The target is protein S100 from Gnathostomata.

Target sequence: MPTQLESAMDTLIRVFHHYSAKEGDKYKLNKGELKQLLTSELTDFLSCQKDPQLVDKIMKDLDSNKDNEVDFNEFVVLVAALTVACNDFFEEQMRKKENS

Starting minibinder sequence: MSIEELIEEIERLAEESLEIVEEMGDDSKETRAMRTTLILQLAIAAYILYMGGIDPETDERILTAEIESLRKLKEALEN

Computed backbone of the complex, before any changes:
Amino acid sequence: MPTQLESAMDTLIRVFHHYSAKEGDKYKLNKGELKQLLTSELTDFLSCQKDPQLVDKIMKDLDSNKDNEVDFNEFVVLVAALTVACNDFFEEQMRKKENS
Amino acid sequence: MSIEELIEEIERLAEESLEIVEEMGDDSKETRAMRTTLILQLAIAAYILYMGGIDPETDERILTAEIESLRKLKEALEN
């Protein structure tokens, strides 16, 4: 039986492939597919982040091949950066609530 | 810390934080987003552990940033 870690990893891989397989290279996400993945699967995650340019900024920094597409490893780096940014946002909101 | 030690610490911090989030008991967008973020952090750690990740330097950088982020979040959740 899969562990909680294995299940989370499997879900992430399956979701990536669901969107990457729609158009073009079936194993890479273009910018539109990435935005669709984030808005469709991670809606609540993104709703606590108010910078509409954050994904574009990170994608530009990660696109080492300059092809405007993201492979799974680059997607992992992107998601990791987003989780840190979102945790910083949550921490800030929690501190404001306690100090208000 | 080794990669394995970093992953163990992330698992501990994320699971402890998830317990606090579950005890909050609300279904707000903020609470769901925190749960999703914690689950994503676990998924990344699992990818590095089980699938070999990206490369050792990148993996360590990711894990280190996630741990610092989790420590700050967990402290804020506990206060």

All structures and binding outcomes here are computed predictions, and none has been checked by experiment.

## Candidate 1

Swap in I39M+A46S+S69V and the binder is predicted to end up weaker than the baseline, the best design so far, which here is the starting sequence. On binder helix 3, S69 hydrogen-bonds to target N87, whereas valine can only rest against it. Binder Q41 also loses its hydrogen bond to N87. On helix 2, M39 remains marginal and S46 adds a hydrogen bond to the backbone of target L5. Depriving the N87 amide of its partners may be the cost, although the three effects cannot be separated.

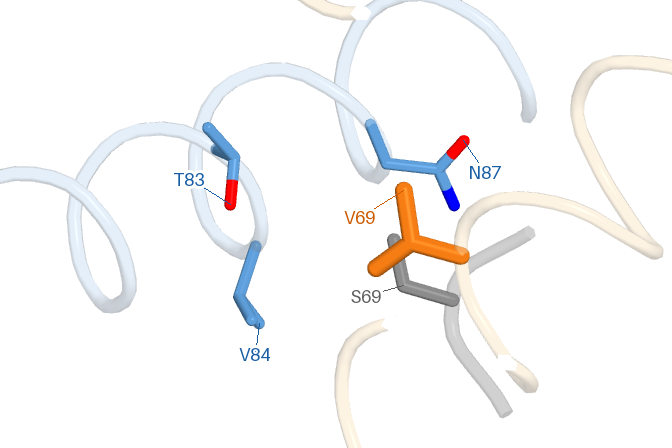
S69V near target T83, V84 and N87, with the old side chain gray, the new one orange and target residues blue. Dashes in these pictures mark polar contacts in a single prediction; the text goes by what most predictions agree on, which may be fewer bonds.

## Candidate 2

The A33E+T58S+L77V change seems to hurt predicted binding severely, leaving no reliable model of the complex. In the baseline, T58 and L77 on helix 3 only graze the target, while A33 on helix 2 nestles against target D44, C48 and F90. Glutamate would bring both bulk and a negative charge beside D44, making it the likeliest cause.

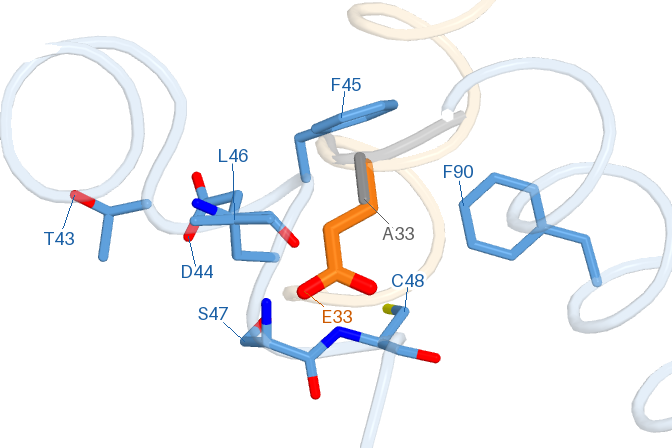
A33E laid onto the baseline pose, among target residues including D44, F45, C48 and F90.

## Candidate 3

The binder bearing A33L+M34Y+A46F is predicted to engage the target less tightly than the baseline does. All three enlarged helix 2 side chains keep their partners, and L33 also reaches target F45. Despite some gains elsewhere, binder R32 loses its salt bridge to target D44, and binder A43 and Y50 lose contact with target L12 and E6, respectively. The added bulk may disturb how the helix sits.

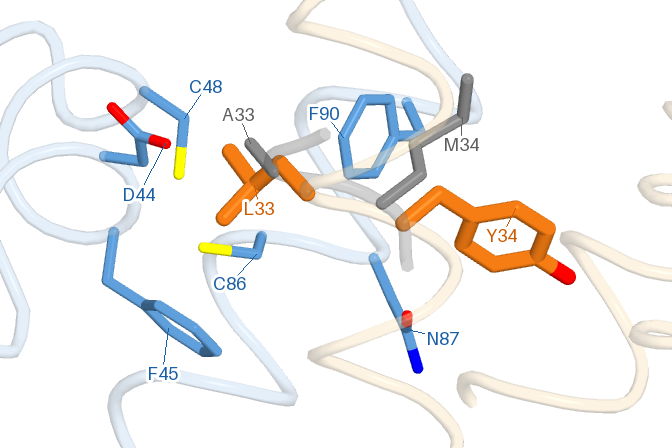
A33L+M34Y beside target D44, F45, C48 and F90.

## Candidate 4

If R32Y+Y50D+L73I is made, predicted binding is far poorer, and the binder cannot be placed with confidence. Tyrosine at binder position 32 cannot keep the salt bridge to target D44. Aspartate at position 50 replaces a ring lying against target E6 and M9 with a charge that E6 should repel. Either could be responsible, as could reshaping binder L73 beside target N87.

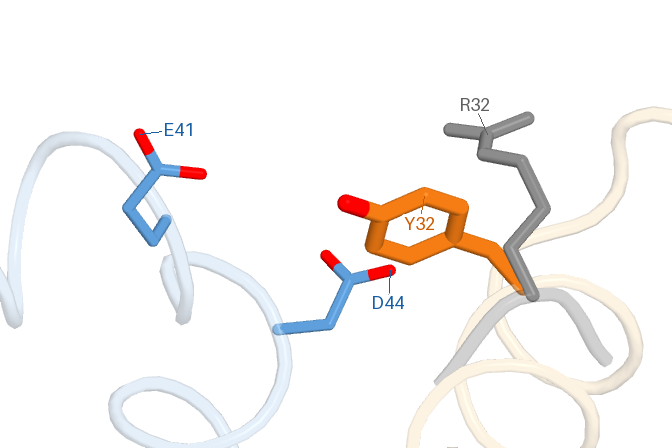
R32Y near target E41 and D44.

## Candidate 5

Relative to the baseline, A33F+I44V+Y50K is computed to make a much poorer binder, with no dependable bound arrangement. The earlier helix 2 contacts suggest several liabilities. Phenylalanine may crowd the site that alanine occupies, valine offers less surface to target V76, V79 and A80, and lysine removes an aromatic face from target M9. The starting sequence remains the baseline.

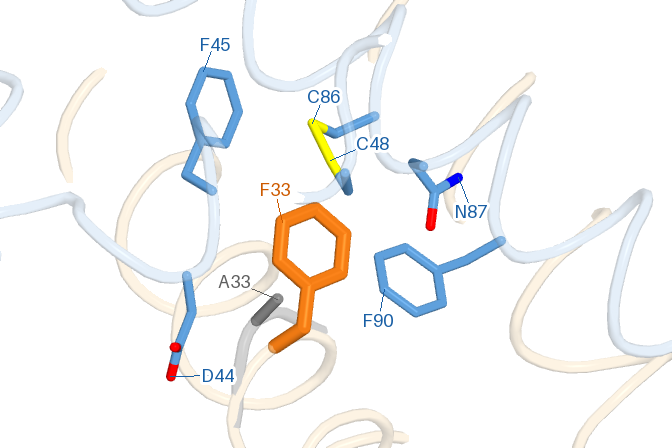
A33F among target D44, F45, C48 and F90.

## Candidate 6

The A46G variant is predicted to bind the target more avidly than the baseline. Alanine at this helix 2 position presses against target L5 and M9, which glycine only brushes. Binder Y47 and M51 also lose their packing with M9, but farther along the helix, T36 gains contact with target F45 and T37 with target C86. Removing a methyl group may let the helix settle more favorably, outweighing glycine's usual cost to helix stability. A46G is carried forward.

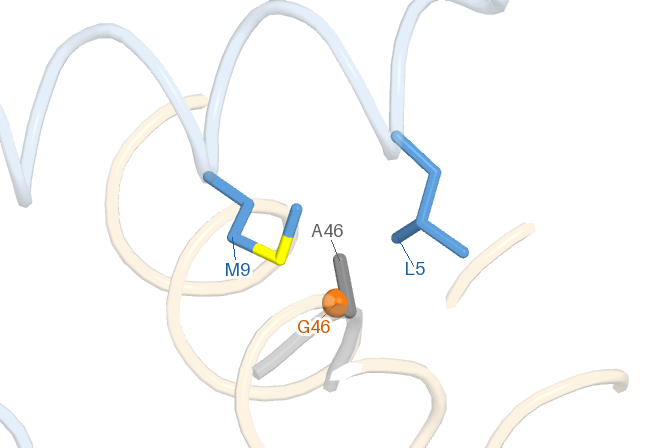
A46G opposite target L5 and M9.

## Candidate 7

Swap in K29N+Y50K+L70N and the modelled binder ends up far weaker, without a trustworthy placement on the target. Binder K29 and L70 make only glancing contacts in the baseline, but Y50 lies against target E6 and M9 and hydrogen-bonds to E6. Lysine might seem a good partner for that glutamate, yet both candidates containing Y50K fare very poorly. The ring may matter more than complementary charge, though neither candidate isolates it.

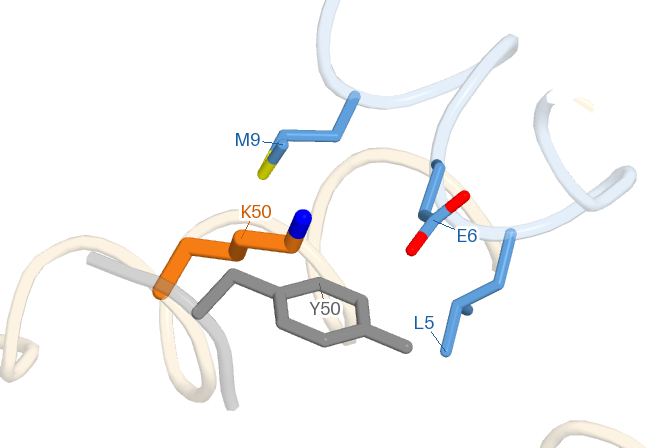
Y50K superimposed on the baseline pose, near target L5, E6 and M9.

## Candidate 8

The E15L+E22D+D26E change seems to do little to predicted binding. On binder helix 1, L15 makes fuller contact with target Q4 than glutamate does, while binder L42 loses its own contact with Q4. Binder position 22 still has no steady partner, and E26 in the loop just skims target K97. These peripheral exchanges appear to balance, and none is kept.

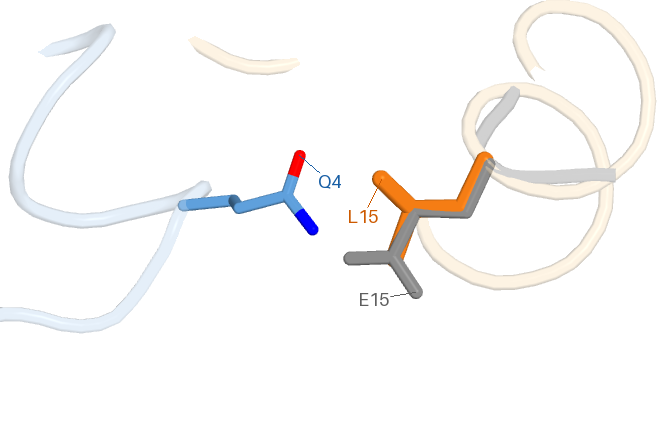
E15L beside target Q4.

## Candidate 9

The binder bearing E4K is expected to engage the target about as tightly as the baseline does. Neither glutamate nor lysine at this helix 1 position makes a lasting target contact, which probably explains why reversing the charge matters so little. The baseline keeps E4.

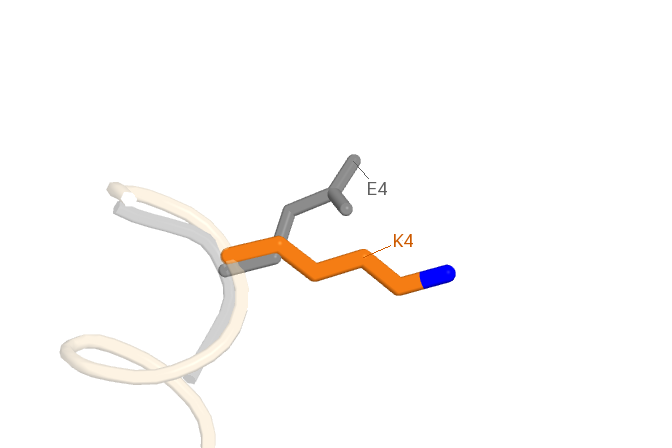
E4K, with no target residue close enough to be drawn.

## Candidate 10

If A33M+M34I+Y50N is made, binding is predicted to be poorer. Binder M33 adds contact with target D44, and I34 retains contact with target F90. The shorter N50 still reaches target M9 but gives up both packing and hydrogen bonding with target E6. Among other shifts, binder T37 separates from target C86 and binder L73 from F90. Losing the tyrosine and enlarging position 33 are both plausible causes.

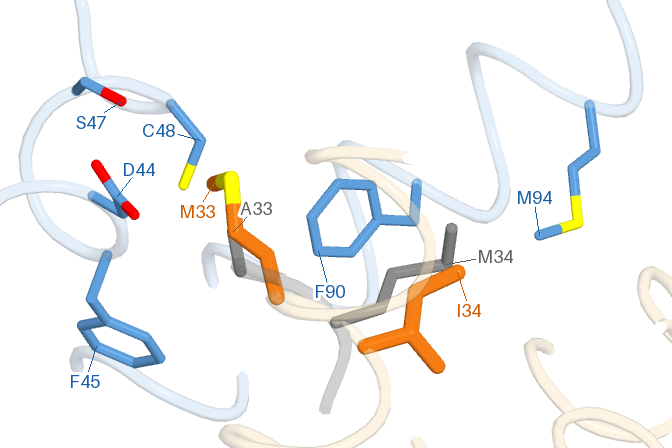
A33M+M34I near target D44, C48, F90 and M94.

## Candidate 11

Relative to the baseline, E15D+L49R+E66K makes a far poorer binder in the prediction, which yields no convincing complex. In the baseline, E66 on helix 3 hydrogen-bonds to target T83, while E15 and L49 lightly touch target Q4 and L5, respectively. Lysine cannot accept a hydrogen bond as glutamate does, and both K66 and R49 would put long, positive side chains near nonpolar surface. Either mismatch could contribute.

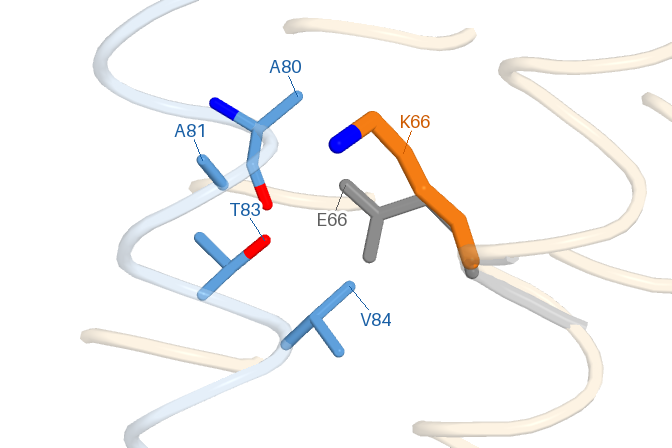
E66K laid onto the baseline pose, near target A80, A81, T83 and V84.

## Candidate 12

The K72R variant is expected to bind about as well as the baseline. On binder helix 3, lysine rests against target E91, and arginine adds salt bridges to both target D88 and E91. Binder T37 meanwhile loses contact with target C86. Exposed salt bridges often contribute little because water competes for the charges, which may apply here. The baseline is unchanged.

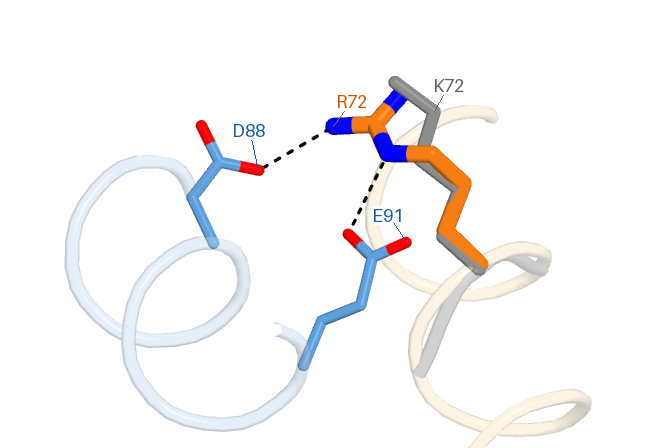
K72R beside target D88 and E91.

## Candidate 13

Swap in A33H and the binder ends up with weaker predicted binding. Histidine keeps contact with target F90 but trades target C48 for D44 and F45. Binder R32 and T37 lose packing against target D44 and C86, respectively, and distant binder Y50 loses its hydrogen bond to target E6. This single substitution supports the inference that bulk at position 33 unsettles helix 2 along its length.

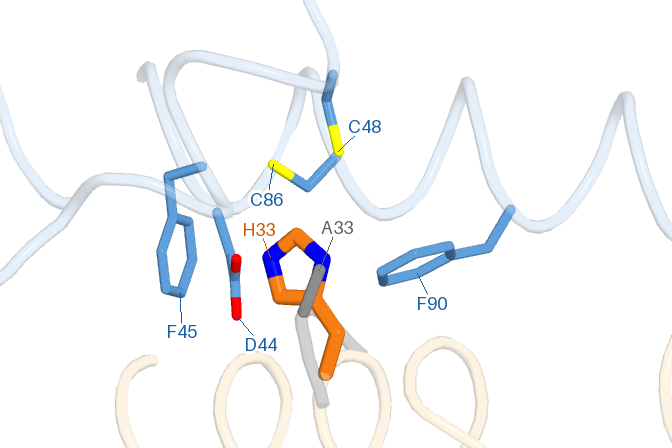
A33H among target D44, F45, C48, C86 and F90.

## Candidate 14

The E66H change seems to leave computed binding much as it is. Histidine preserves the hydrogen bond to target T83, and it also lies against target A80 and hydrogen-bonds to its backbone. One turn along helix 3, binder S69 loses contact with target V84, perhaps offsetting the gain. The baseline stays as it is.

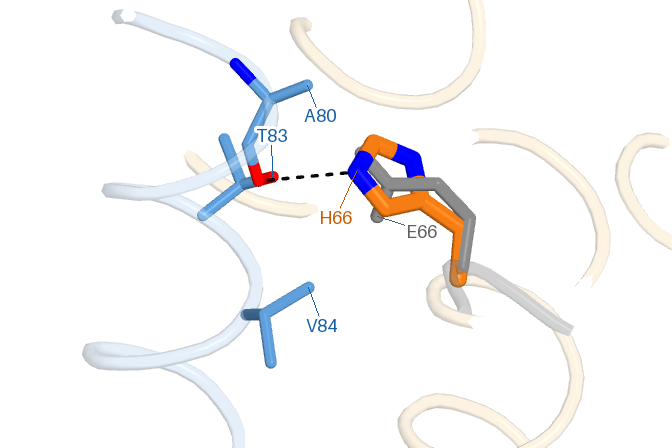
E66H near target A80, T83 and V84.

## Candidate 15

The binder bearing E8R+E66H+K72R is predicted to engage the target more tightly than the baseline does. Binder H66 exchanges glutamate's hydrogen bond to target T83 for one to the backbone of target A80, and sits against both residues. Binder R72 forms a salt bridge with target E91, and binder S69 gains packing against target N87, although helix 2 gives up contacts with target C48 and T83. Position 8 on helix 1 has no steady target contact before or after.

E66H and K72R are each roughly neutral alone, so small benefits along helix 3 may add up, or E8R may help indirectly by making the binder less negative toward an acidic target. The contacts do not settle the question. All three substitutions join A46G in the baseline.

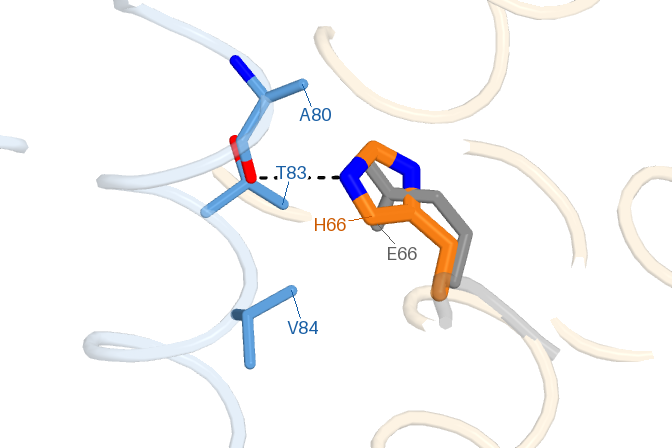
E66H in the combined variant, beside target A80, T83 and V84.

## Candidate 16

If E15L+L38F+M51F is made, predicted binding is comparable to the baseline's. Binder M51 on helix 2 only grazes target M9, whereas phenylalanine lies against target M9 and I13. Binder L15 again meets target Q4, and position 38 remains without a steady partner. Extra nonpolar contact at this edge apparently adds little, and the substitutions are not kept.

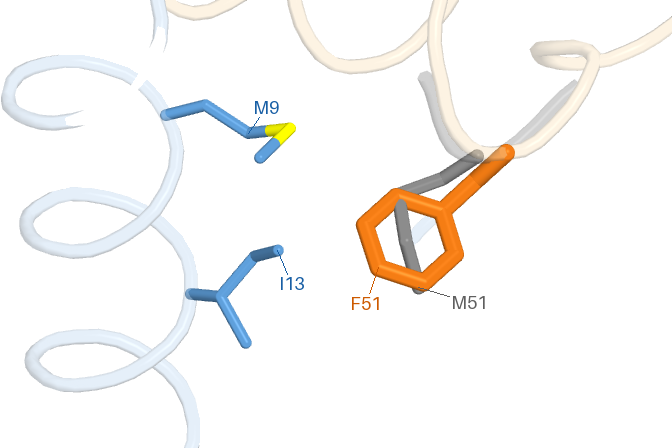
M51F beside target M9 and I13.

## Candidate 17

Relative to the baseline, I44M is predicted to make a far poorer binder. I44 on helix 2 sits in the hydrophobic patch formed by target V76, V79 and A80. Methionine keeps these partners and also reaches target T83, so the contacts alone do not explain the large loss. Branched isoleucine may fit this patch more precisely than a longer, more flexible chain can. The baseline keeps I44.

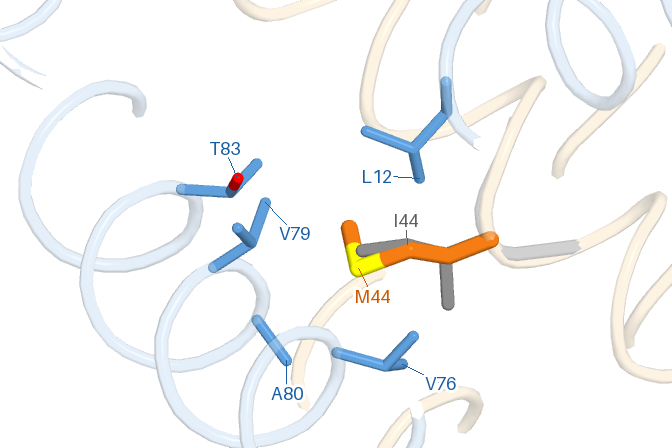
I44M among target L12, V76, V79, A80 and T83.

## The resulting design

The best design is candidate 15, which differs from the start by E8R+A46G+E66H+K72R. It is predicted to bind far better than the starting sequence, and its interface is modelled with confidence.

Final sequence: MSIEELIREIERLAEESLEIVEEMGDDSKETRAMRTTLILQLAIAGYILYMGGIDPETDERILTAHIESLRRLKEALEN

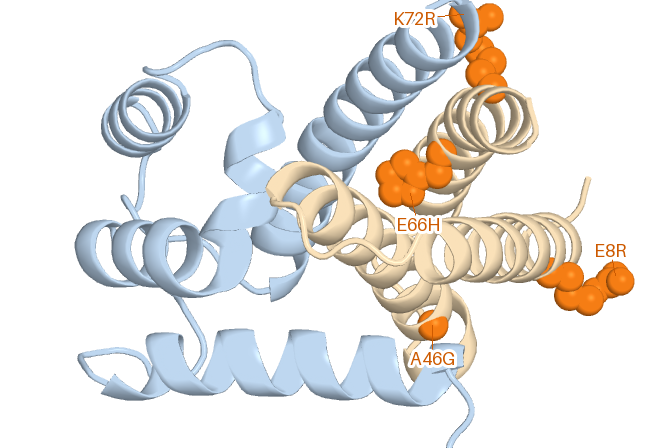
The final complex, with the target pale blue, the binder pale orange and the side chains that differ from the start as orange spheres.

The predictions favor a closely fitted nonpolar face on binder helix 2, with L40 against target F45 and V79, A43 against target A8 and L12, and I44 against target V76, V79 and A80. Single substitutions give the clearest preferences: isoleucine over methionine at 44, glycine over alanine at 46, and alanine over histidine at 33.

Around this core, the favored design pairs binder R32 with target D44, binder Q41 and S69 with target N87, and the rings of binder Y47 and Y50 with target F72 and M9, respectively. On helix 3, histidine at 66 offers a hydrogen bond to the target backbone and arginine at 72 complements target E91, with a predicted benefit seen only when they appear together with R8.

The predictions disfavor enlarging binder position 33 and, on the less direct evidence of combined substitutions, replacing Y50, removing the polar partners of target D44 and N87, or placing positive charges at binder positions 49 and 66. Throughout, they favor side chains that fit this surface closely, and extra contact alone does not ensure better predicted binding.